A lone phenylalanine, set in a loop just past a run of glutamates, is the only aromatic residue at this site on bacterial 7,8-dihydroneopterin aldolase. The rest is mostly helical, with charged side chains surrounding a few hydrophobic ones. The binder is a 114-residue nanobody.

Target sequence: MSEKILLSGVRFHGYHGLTRMEREVGGRYSIDLELTYDYSKAIASDRIADTLDYRKVHKIVQEIGREESFQLIEALAGRIVAAIFEQFPVEEIFIRVRKETPVLDGIVESVGVELRRRRQQSST

Starting nanobody: QVQLVESGGGLVQAEGSLRLSCLVSGDDSGAIFQGWYRQAPGKQREFVARIFISGSTYYADSVRGRFTISKDNSKKTLYLQMGSLQPEDTAVYYCRLIGFDDYWGQGTQVTVSS

Here is the predicted structure of the unmutated complex.
Amino acid sequence: MSEKILLSGVRFHGYHGLTRMEREVGGRYSIDLELTYDYSKAIASDRIADTLDYRKVHKIVQEIGREESFQLIEALAGRIVAAIFEQFPVEEIFIRVRKETPVLDGIVESVGVELRRRRQQSST
Amino acid sequence: QVQLVESGGGLVQAEGSLRLSCLVSGDDSGAIFQGWYRQAPGKQREFVARIFISGSTYYADSVRGRFTISKDNSKKTLYLQMGSLQPEDTAVYYCRLIGFDDYWGQGTQVTVSS
């Protein structure tokens, strides 16, 4: 399946990082998502009920990114992916998380992680 | 429109318990999740607990194991059962519903005395 819903450049102020200052003061984050979902029914029907409503995905990403706190952006990425799998019938998720204000010696525009996950089915 | 009304706040001794209620009225058909947030004097509002339409729940680290979020769909009421309360839990507690729009209740004061 090649159909994807894209959310690009979802930005928020979040409280993530190894330092206490990062978790207390926060910084800017950017999220890119690719959601593999068969929306062929919506192509024909032009009805929101027949597709994945990306507005709902956006609100979940905003809530997690702004209101939860992680030391690692890997954990933030994993948390978002898990929440999307729990709430929507997507088959595969690609996520990119960028910290746009990294605490590093020197000037760095961003640091980031990417991961891609297929929906897990229980083997037990 | 959606309206949210909190109740159940009050004064309680440390190690005590309270149950907060949030009555939801109006058209909540677009809801994605509901939750509880709190704001102590001079501090930013912070997340406490969330329940998704699916029934999945999530808690802030500071309350996990002590607080339980639940919903009674027949009564359209969101609950927060708070146990093992500490003075640090003193805050105004707000009910929130997120859907197409973002709705907040007026808040209910919880004061935990030592």
């Amino acid at each position: 399946m090649s159909e994807k819903i894209l959310l690009s450049g979802v930005r928020f102020h979040g409280y993530h990082g190894l330092t206490r200052m990062e978790r207390e003061v926060g910084g800017r984050y950017s999220i890119d998502l690719e959601l593999t979902y068969d929306y062929s029914k919506a192509i024909a029907s032009d009805r929101i009920a027949d597709t994945l409503d990306y507005r709902k995905v956006h609100k979940i990403v905003q809530e997690i990114g702004r209101e939860e706190s992680f030391q690692l952006i890997e954990a933030l990425a994993g948390r978002i992916v898990a929440a999307i799998f729990e709430q929507f019938p997507v088959e595969e998720i690609f996520i990119r998380v960028r910290k746009e204000t990294p605490v590093l010696d020197g000037i760095v525009e961003s640091v980031g992680v990417e991961l891609r996950r297929r929906r897990q089915q229980s083997s037990t | 429109q959606v309206q949210l009304v909190e109740s159940g706040g009050g004064l309680v001794q440390a190690e005590g318990s309270l149950r907060l209620s949030c009555l939801v009225s109006g058209d909540d058909s677009g809801a994605i999740f509901q939750g509880w947030y709190r704001q102590a004097p001079g501090k930013q509002r912070e997340f406490v607990a969330r329940i998704f339409i699916s029934g999945s729940t999530y808690y802030a680290d500071s309350v996990r194991g002590r607080f339980t979020i639940s919903k009674d769909n027949s009564k359209k009421t969101l609950y927060l059962q708070m146990g093992s309360l500490q003075p640090e839990d003193t805050a105004v507690y707000y009910c929130r519903l997120i859907g197409f729009d973002d709705y907040w209740g007026q808040g209910t004061q919880v004061t935990v005395s030592s």

All structures here are computed, and every effect on binding is a judgment from the modelled interface, not a measurement. Numbering is sequential along each chain, with no antibody scheme. Swaps are always in the nanobody, and each variant is built on and compared with the best design so far.

## Variant 1: I32E and R50V

Together, I32E and R50V are predicted to weaken binding sharply. In the starting design, CDR1's I32 rests against target K56, K59 and I60, while CDR2's R50 forms salt bridges with target E63 and E68. The variant cannot be placed reliably, so its contacts are unknown. Burying a charge near I60 and removing a partner for the glutamates are both plausible costs.

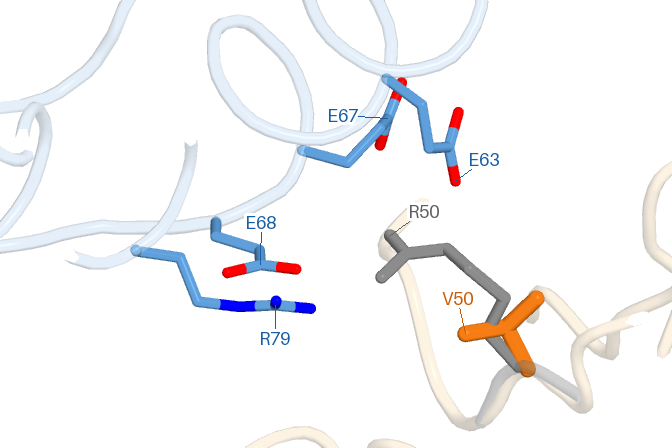
R50V, overlaid on the earlier pose near target E63, E67, E68 and R79, with the old side chain gray, the new one orange and target residues blue. Each close-up shows one of several predicted models, with close polar atoms joined by dashes; only those that persist from model to model count as bonds in the text.

## Variant 2: R50N and F100W

Predicted binding weakens with R50N and F100W. N50 hydrogen-bonds to target E68 and R79, ending the arginine's like-charge approach to R79 but giving up its salt bridges. In CDR3, W100 lies against target R55 just as F100 does. The lost charge pairing may be the cost, though the swaps are not tested apart.

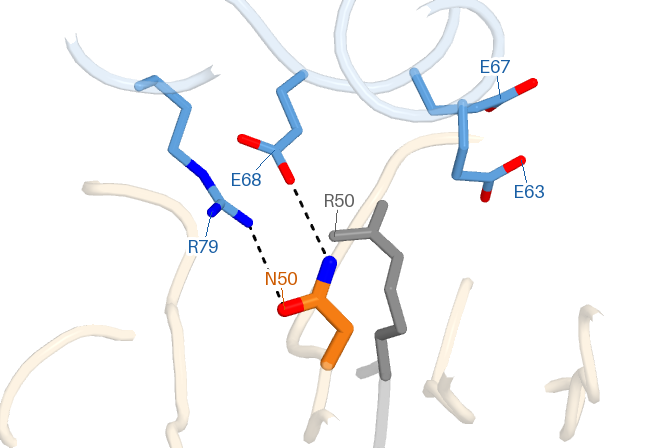
R50N beside target E63, E67, E68 and R79.

## Variant 3: F33H and Y58F

The pair F33H and Y58F brings a large predicted weakening. Beforehand, F33 in CDR1 leans on target E63, and Y58 in CDR2 hydrogen-bonds to target E68 while touching R79. Histidine makes the first ring smaller and more polar, and phenylalanine strips the hydroxyl from the second. No dependable structure emerges to show which matters.

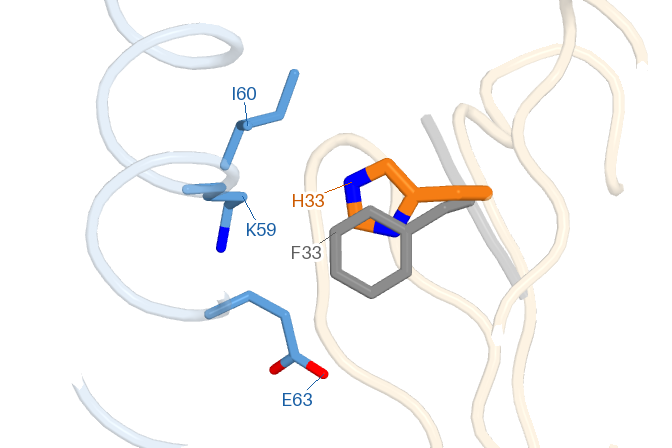
F33H, overlaid on the earlier pose near target K59, I60 and E63.

## Variant 4: I98W

On its own, I98W is predicted to weaken binding. I98 in CDR3 sits against target K59, whereas W98 lies on target E63 and hydrogen-bonds to it. Framework Y37 loses its own bond to E63 and its contact with E67, and nanobody I32 leaves target I60. The bulky indole seems to disturb its neighbours more than its new bond can repay.

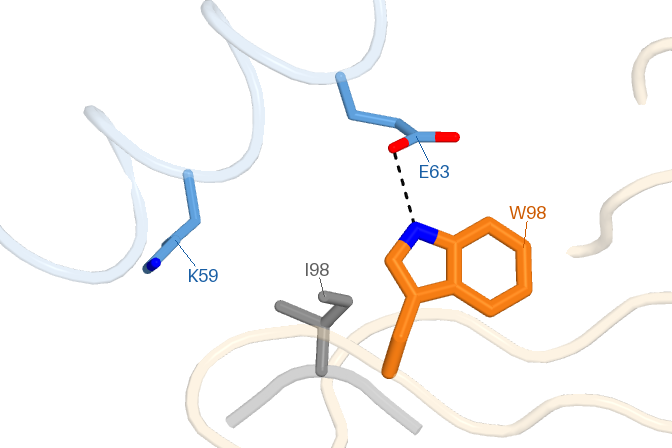
I98W with target K59 and E63.

## Variant 5: S54A

S54A is predicted to strengthen binding. In CDR2, the serine's hydrogen bond to target Q87 disappears, and A54 instead nestles against target E86, bonding to it through the backbone. Elsewhere, nanobody I32 gains target Q87, Y37 moves its hydrogen bond from E63 to E67, and R50 trades its E63 salt bridge for a bond to that residue's backbone. Dropping the hydroxyl may let the loop settle into a better fit. This becomes the best design so far.

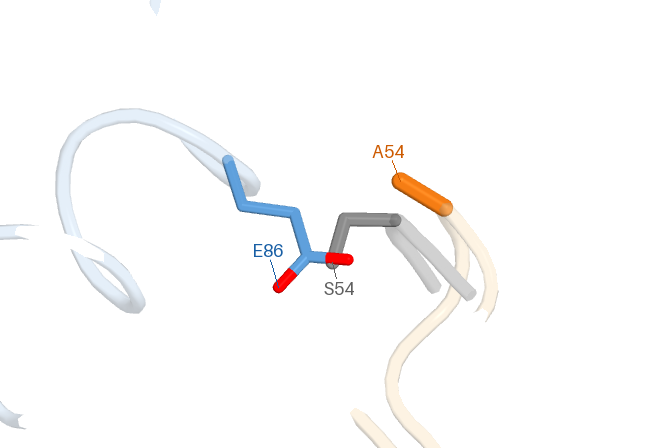
S54A beside target E86, with the old binder overlaid on the new pose.

## Variant 6: F52L and Y58V

Binding is expected to weaken greatly under F52L and Y58V. In CDR2, F52 now spans target I64, R79, A83 and E86, but leucine reaches only A83 and E86. Y58 now lies against target E68 and F70 and hydrogen-bonds to the backbone of S69, while valine retains only E68. Shrinking both rings at once probably leaves too little of this surface covered.

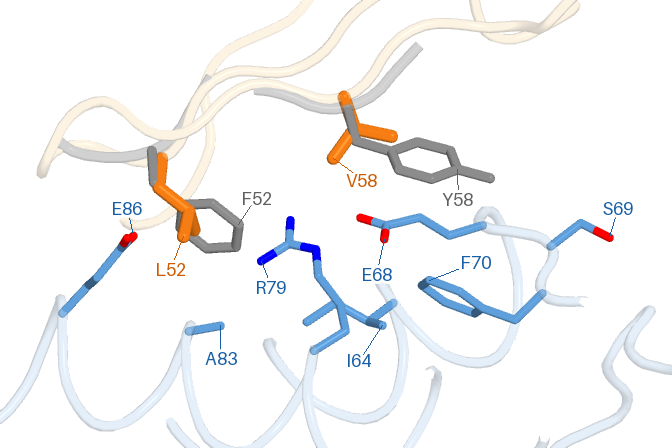
F52L and Y58V among target I64, E68, S69, F70, R79, A83 and E86.

## Variant 7: I32Q and F100V

With I32Q and F100V, the prediction is weaker binding. Q32 makes backbone-mediated hydrogen bonds with target K56 and Q87 but lacks the isoleucine's contact with I60. V100 touches target K56, as F100 does at this stage, and nanobody A54 loses its bond to E86. The new polar contacts may be poor compensation for hydrophobic packing, though neither swap is isolated.

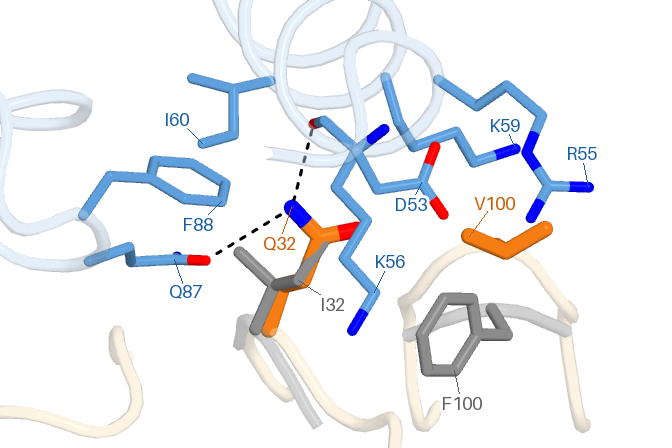
I32Q and F100V near target R55, K56, K59, I60 and Q87.

## Variant 8: F52I and R96E

A steep drop in predicted binding follows F52I and R96E, and the complex has no trustworthy model. R96 in CDR3 forms salt bridges with target E63 and E67, despite lying near the positive K59. A glutamate here would face those same acids, making repulsion a likely explanation. Replacing the F52 ring over target I64 and A83 with a branched side chain may also contribute.

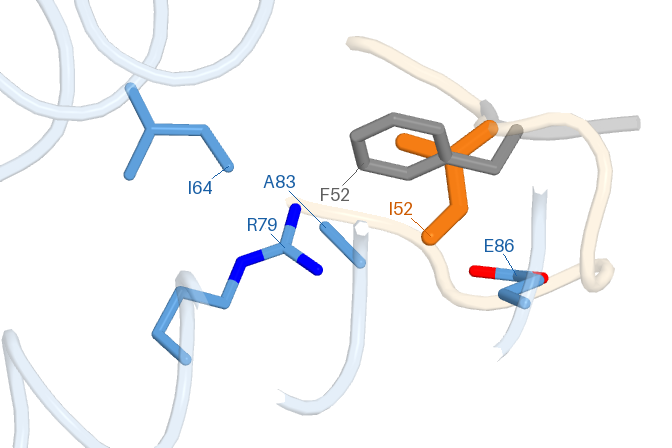
F52I, overlaid on the earlier pose near target I64, R79, A83 and E86.

## Variant 9: Y58D and D102N

Y58D with D102N is predicted to weaken binding substantially. D58 abandons the tyrosine's contacts with target E68, S69 and F70 and only grazes R79. Position 102 in CDR3 stays at the fringe of target K59 either way. The nanobody shifts, and its framework residues Y37 and F47 lose contacts with target E67. A short acid is probably ill suited to a spot beside E68.

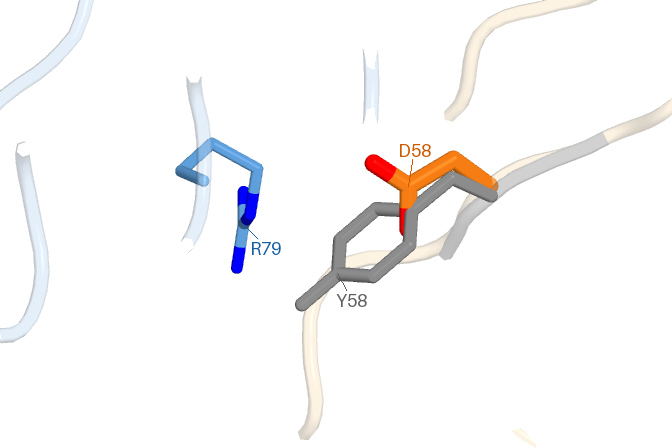
Y58D near target R79, with the old binder overlaid on the new pose.

## Variant 10: I32E and Y58H

Combining I32E and Y58H leaves predicted binding far weaker. E32 keeps target K56 but loses I60 and Q87. As the nanobody moves, H58 leaves the target's E68–F70 loop to touch A83 and hydrogen-bond to E86, and nanobody R50 loses its salt bridge to E67. Either swap could drive the displacement, although both variants carrying E32 have now fared very poorly.

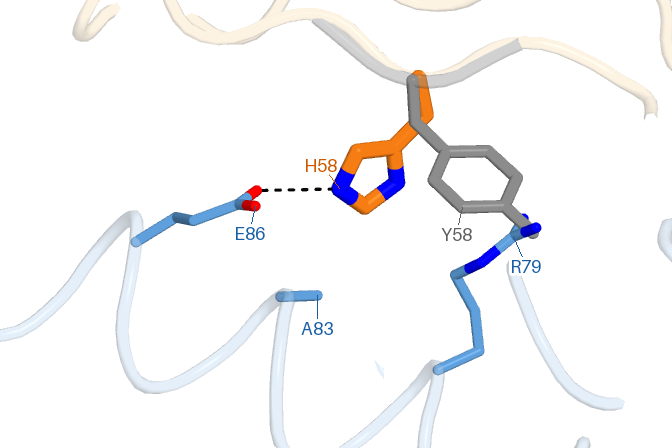
Y58H near target R79, A83 and E86, with the old binder overlaid on the new pose.

## Variant 11: F100L and D101Y

The CDR3 swaps F100L and D101Y are predicted to strengthen binding. L100 lies along both target R55 and K56, where F100 reaches only K56. Position 101 has no lasting target contact before or after, and nanobody F52 and A54 lose contacts with E86. Leucine may fit the aliphatic stems of the basic residues better, but an indirect effect of Y101 is also possible. Both swaps carry forward.

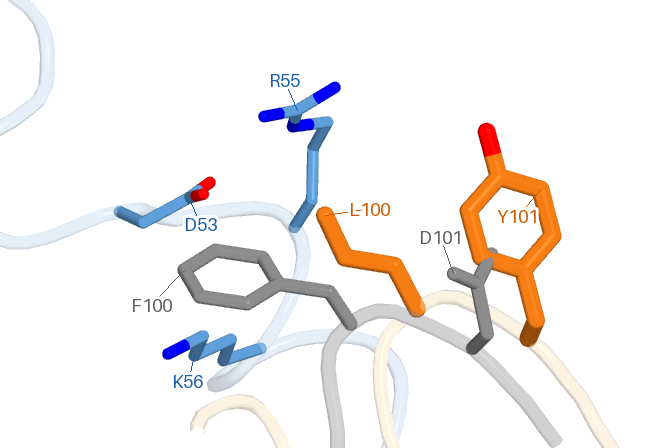
F100L and D101Y near target D53, R55 and K56.

## Variant 12: A31I and I53P

Predicted binding strengthens with A31I and I53P. In CDR1, I31 brushes target Q87, where alanine has no steady contact. In CDR2, P53 sits firmly against Q87, which I53 only skims. Neighbouring F52 regains target E86 while leaving I64 and Q87. Proline may stiffen the loop in a useful shape, though the credit belongs to the pair. Both join the best design so far.

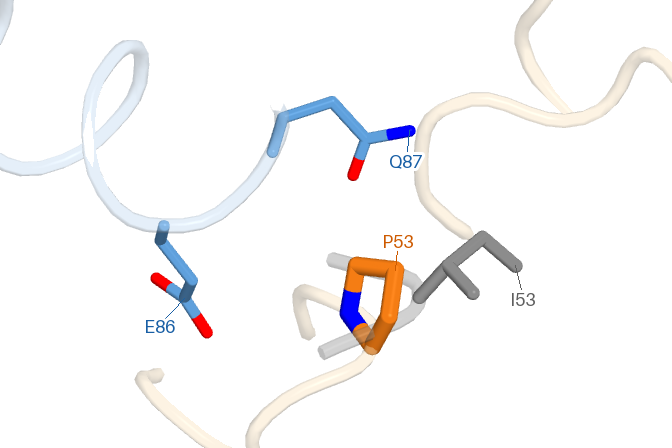
I53P beside target E86 and Q87.

## Variant 13: Y58F and G99Y

For Y58F and G99Y, the computed result is much weaker binding. F58 still meets target E68 and F70 but cannot hydrogen-bond to the S69 backbone, and nanobody R50 loses its bond to the E63 backbone. Y99 in CDR3 remains as marginal to target K59 as the glycine. These modest changes do not fully explain the drop, and losing glycine's flexibility could matter alongside the missing hydroxyl.

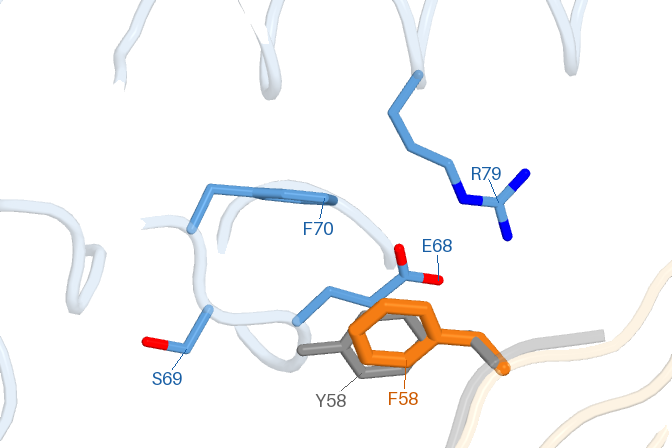
Y58F against target E68, S69, F70 and R79.

## Variant 14: F52N and Y58H

F52N and Y58H leave predicted binding essentially unchanged. N52 replaces the ring's contacts on target A83 and E86 with a hydrogen bond to E86. This time H58 stays against target E68 and F70 and hydrogen-bonds to E68. In this combination, position 52 can do without a ring, and a ring with a polar group seems able to stand in for Y58. Neither swap is kept.

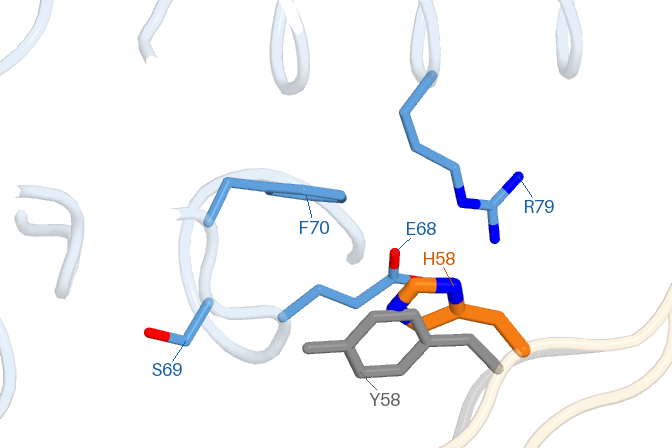
Y58H against target E68, S69, F70 and R79.

## Variant 15: A54R

A54R alone is predicted to weaken binding severely. A54 lies close against target E86, with its backbone bond to that residue restored by this stage. Arginine might seem a natural partner for the glutamate, but the variant yields no credible binding geometry. The position may simply lack room for a long side chain.

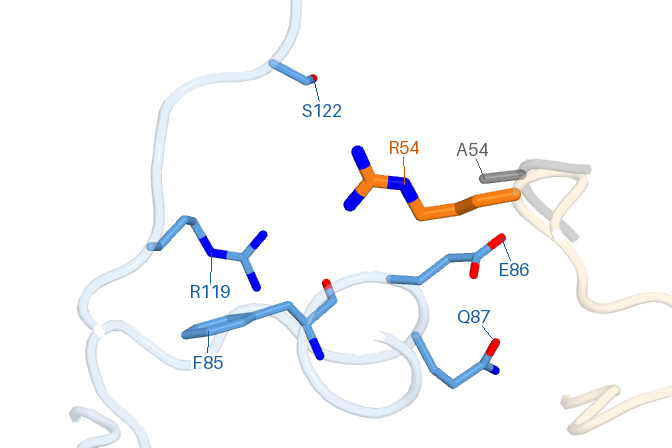
A54R, overlaid on the earlier pose near target F85, E86, Q87 and R119.

## Variant 16: Y58K

Much weaker binding is predicted for Y58K, whose placement on the target is too uncertain to read. Lysine could in principle pair with target E68, but it removes the ring that meets F70 and the hydroxyl that reaches the S69 backbone. It also brings positive charge near target R79. Ring shape probably matters more here than an opposite charge.

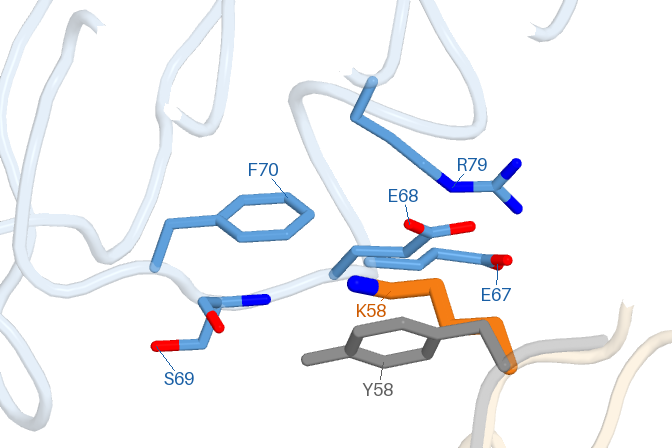
Y58K, overlaid on the earlier pose near target E67, E68, S69, F70 and R79.

## The final design

The best design overall is variant 12, carrying A31I, I53P, S54A, F100L and D101Y. It is predicted to bind far more strongly than the start, and its interface is modelled with confidence.

Final nanobody: QVQLVESGGGLVQAEGSLRLSCLVSGDDSGIIFQGWYRQAPGKQREFVARIFPAGSTYYADSVRGRFTISKDNSKKTLYLQMGSLQPEDTAVYYCRLIGLYDYWGQGTQVTVSS

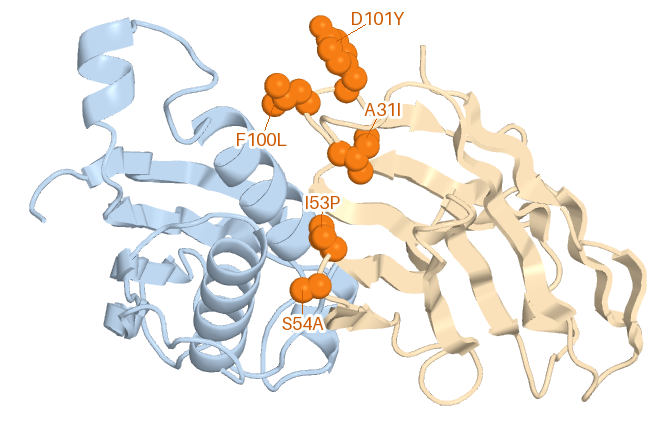
The whole final complex, with the target pale blue, the binder pale orange and side chains that differ from the start as orange spheres.

## What this target wants

The predictions favor positive charge facing target E63, E67 and E68, supplied by nanobody R50 and R96, with F33, Y37 and F47 packed alongside. Against the target's E68–F70 loop, they favor a hydrogen-bonding ring at position 58: tyrosine, or histidine when accompanied by N52.

At target E86 and Q87, they favor a compact CDR2, with P53 and a small A54, and the backbone of residues 54 to 56 bonding to E86. Position 52 can meet E86 through either phenylalanine packing or, alongside H58, an asparagine hydrogen bond. Along target R55, K56, K59 and I60, the preference is for medium-sized aliphatic side chains: I32, I98 and L100.

The clearest things to avoid, each predicted to weaken binding on its own, are tryptophan at 98, arginine at 54 and lysine at 58. Evidence from paired swaps also argues, less firmly, against polar residues at 32, removing either arginine, and valine, aspartate or phenylalanine at 58.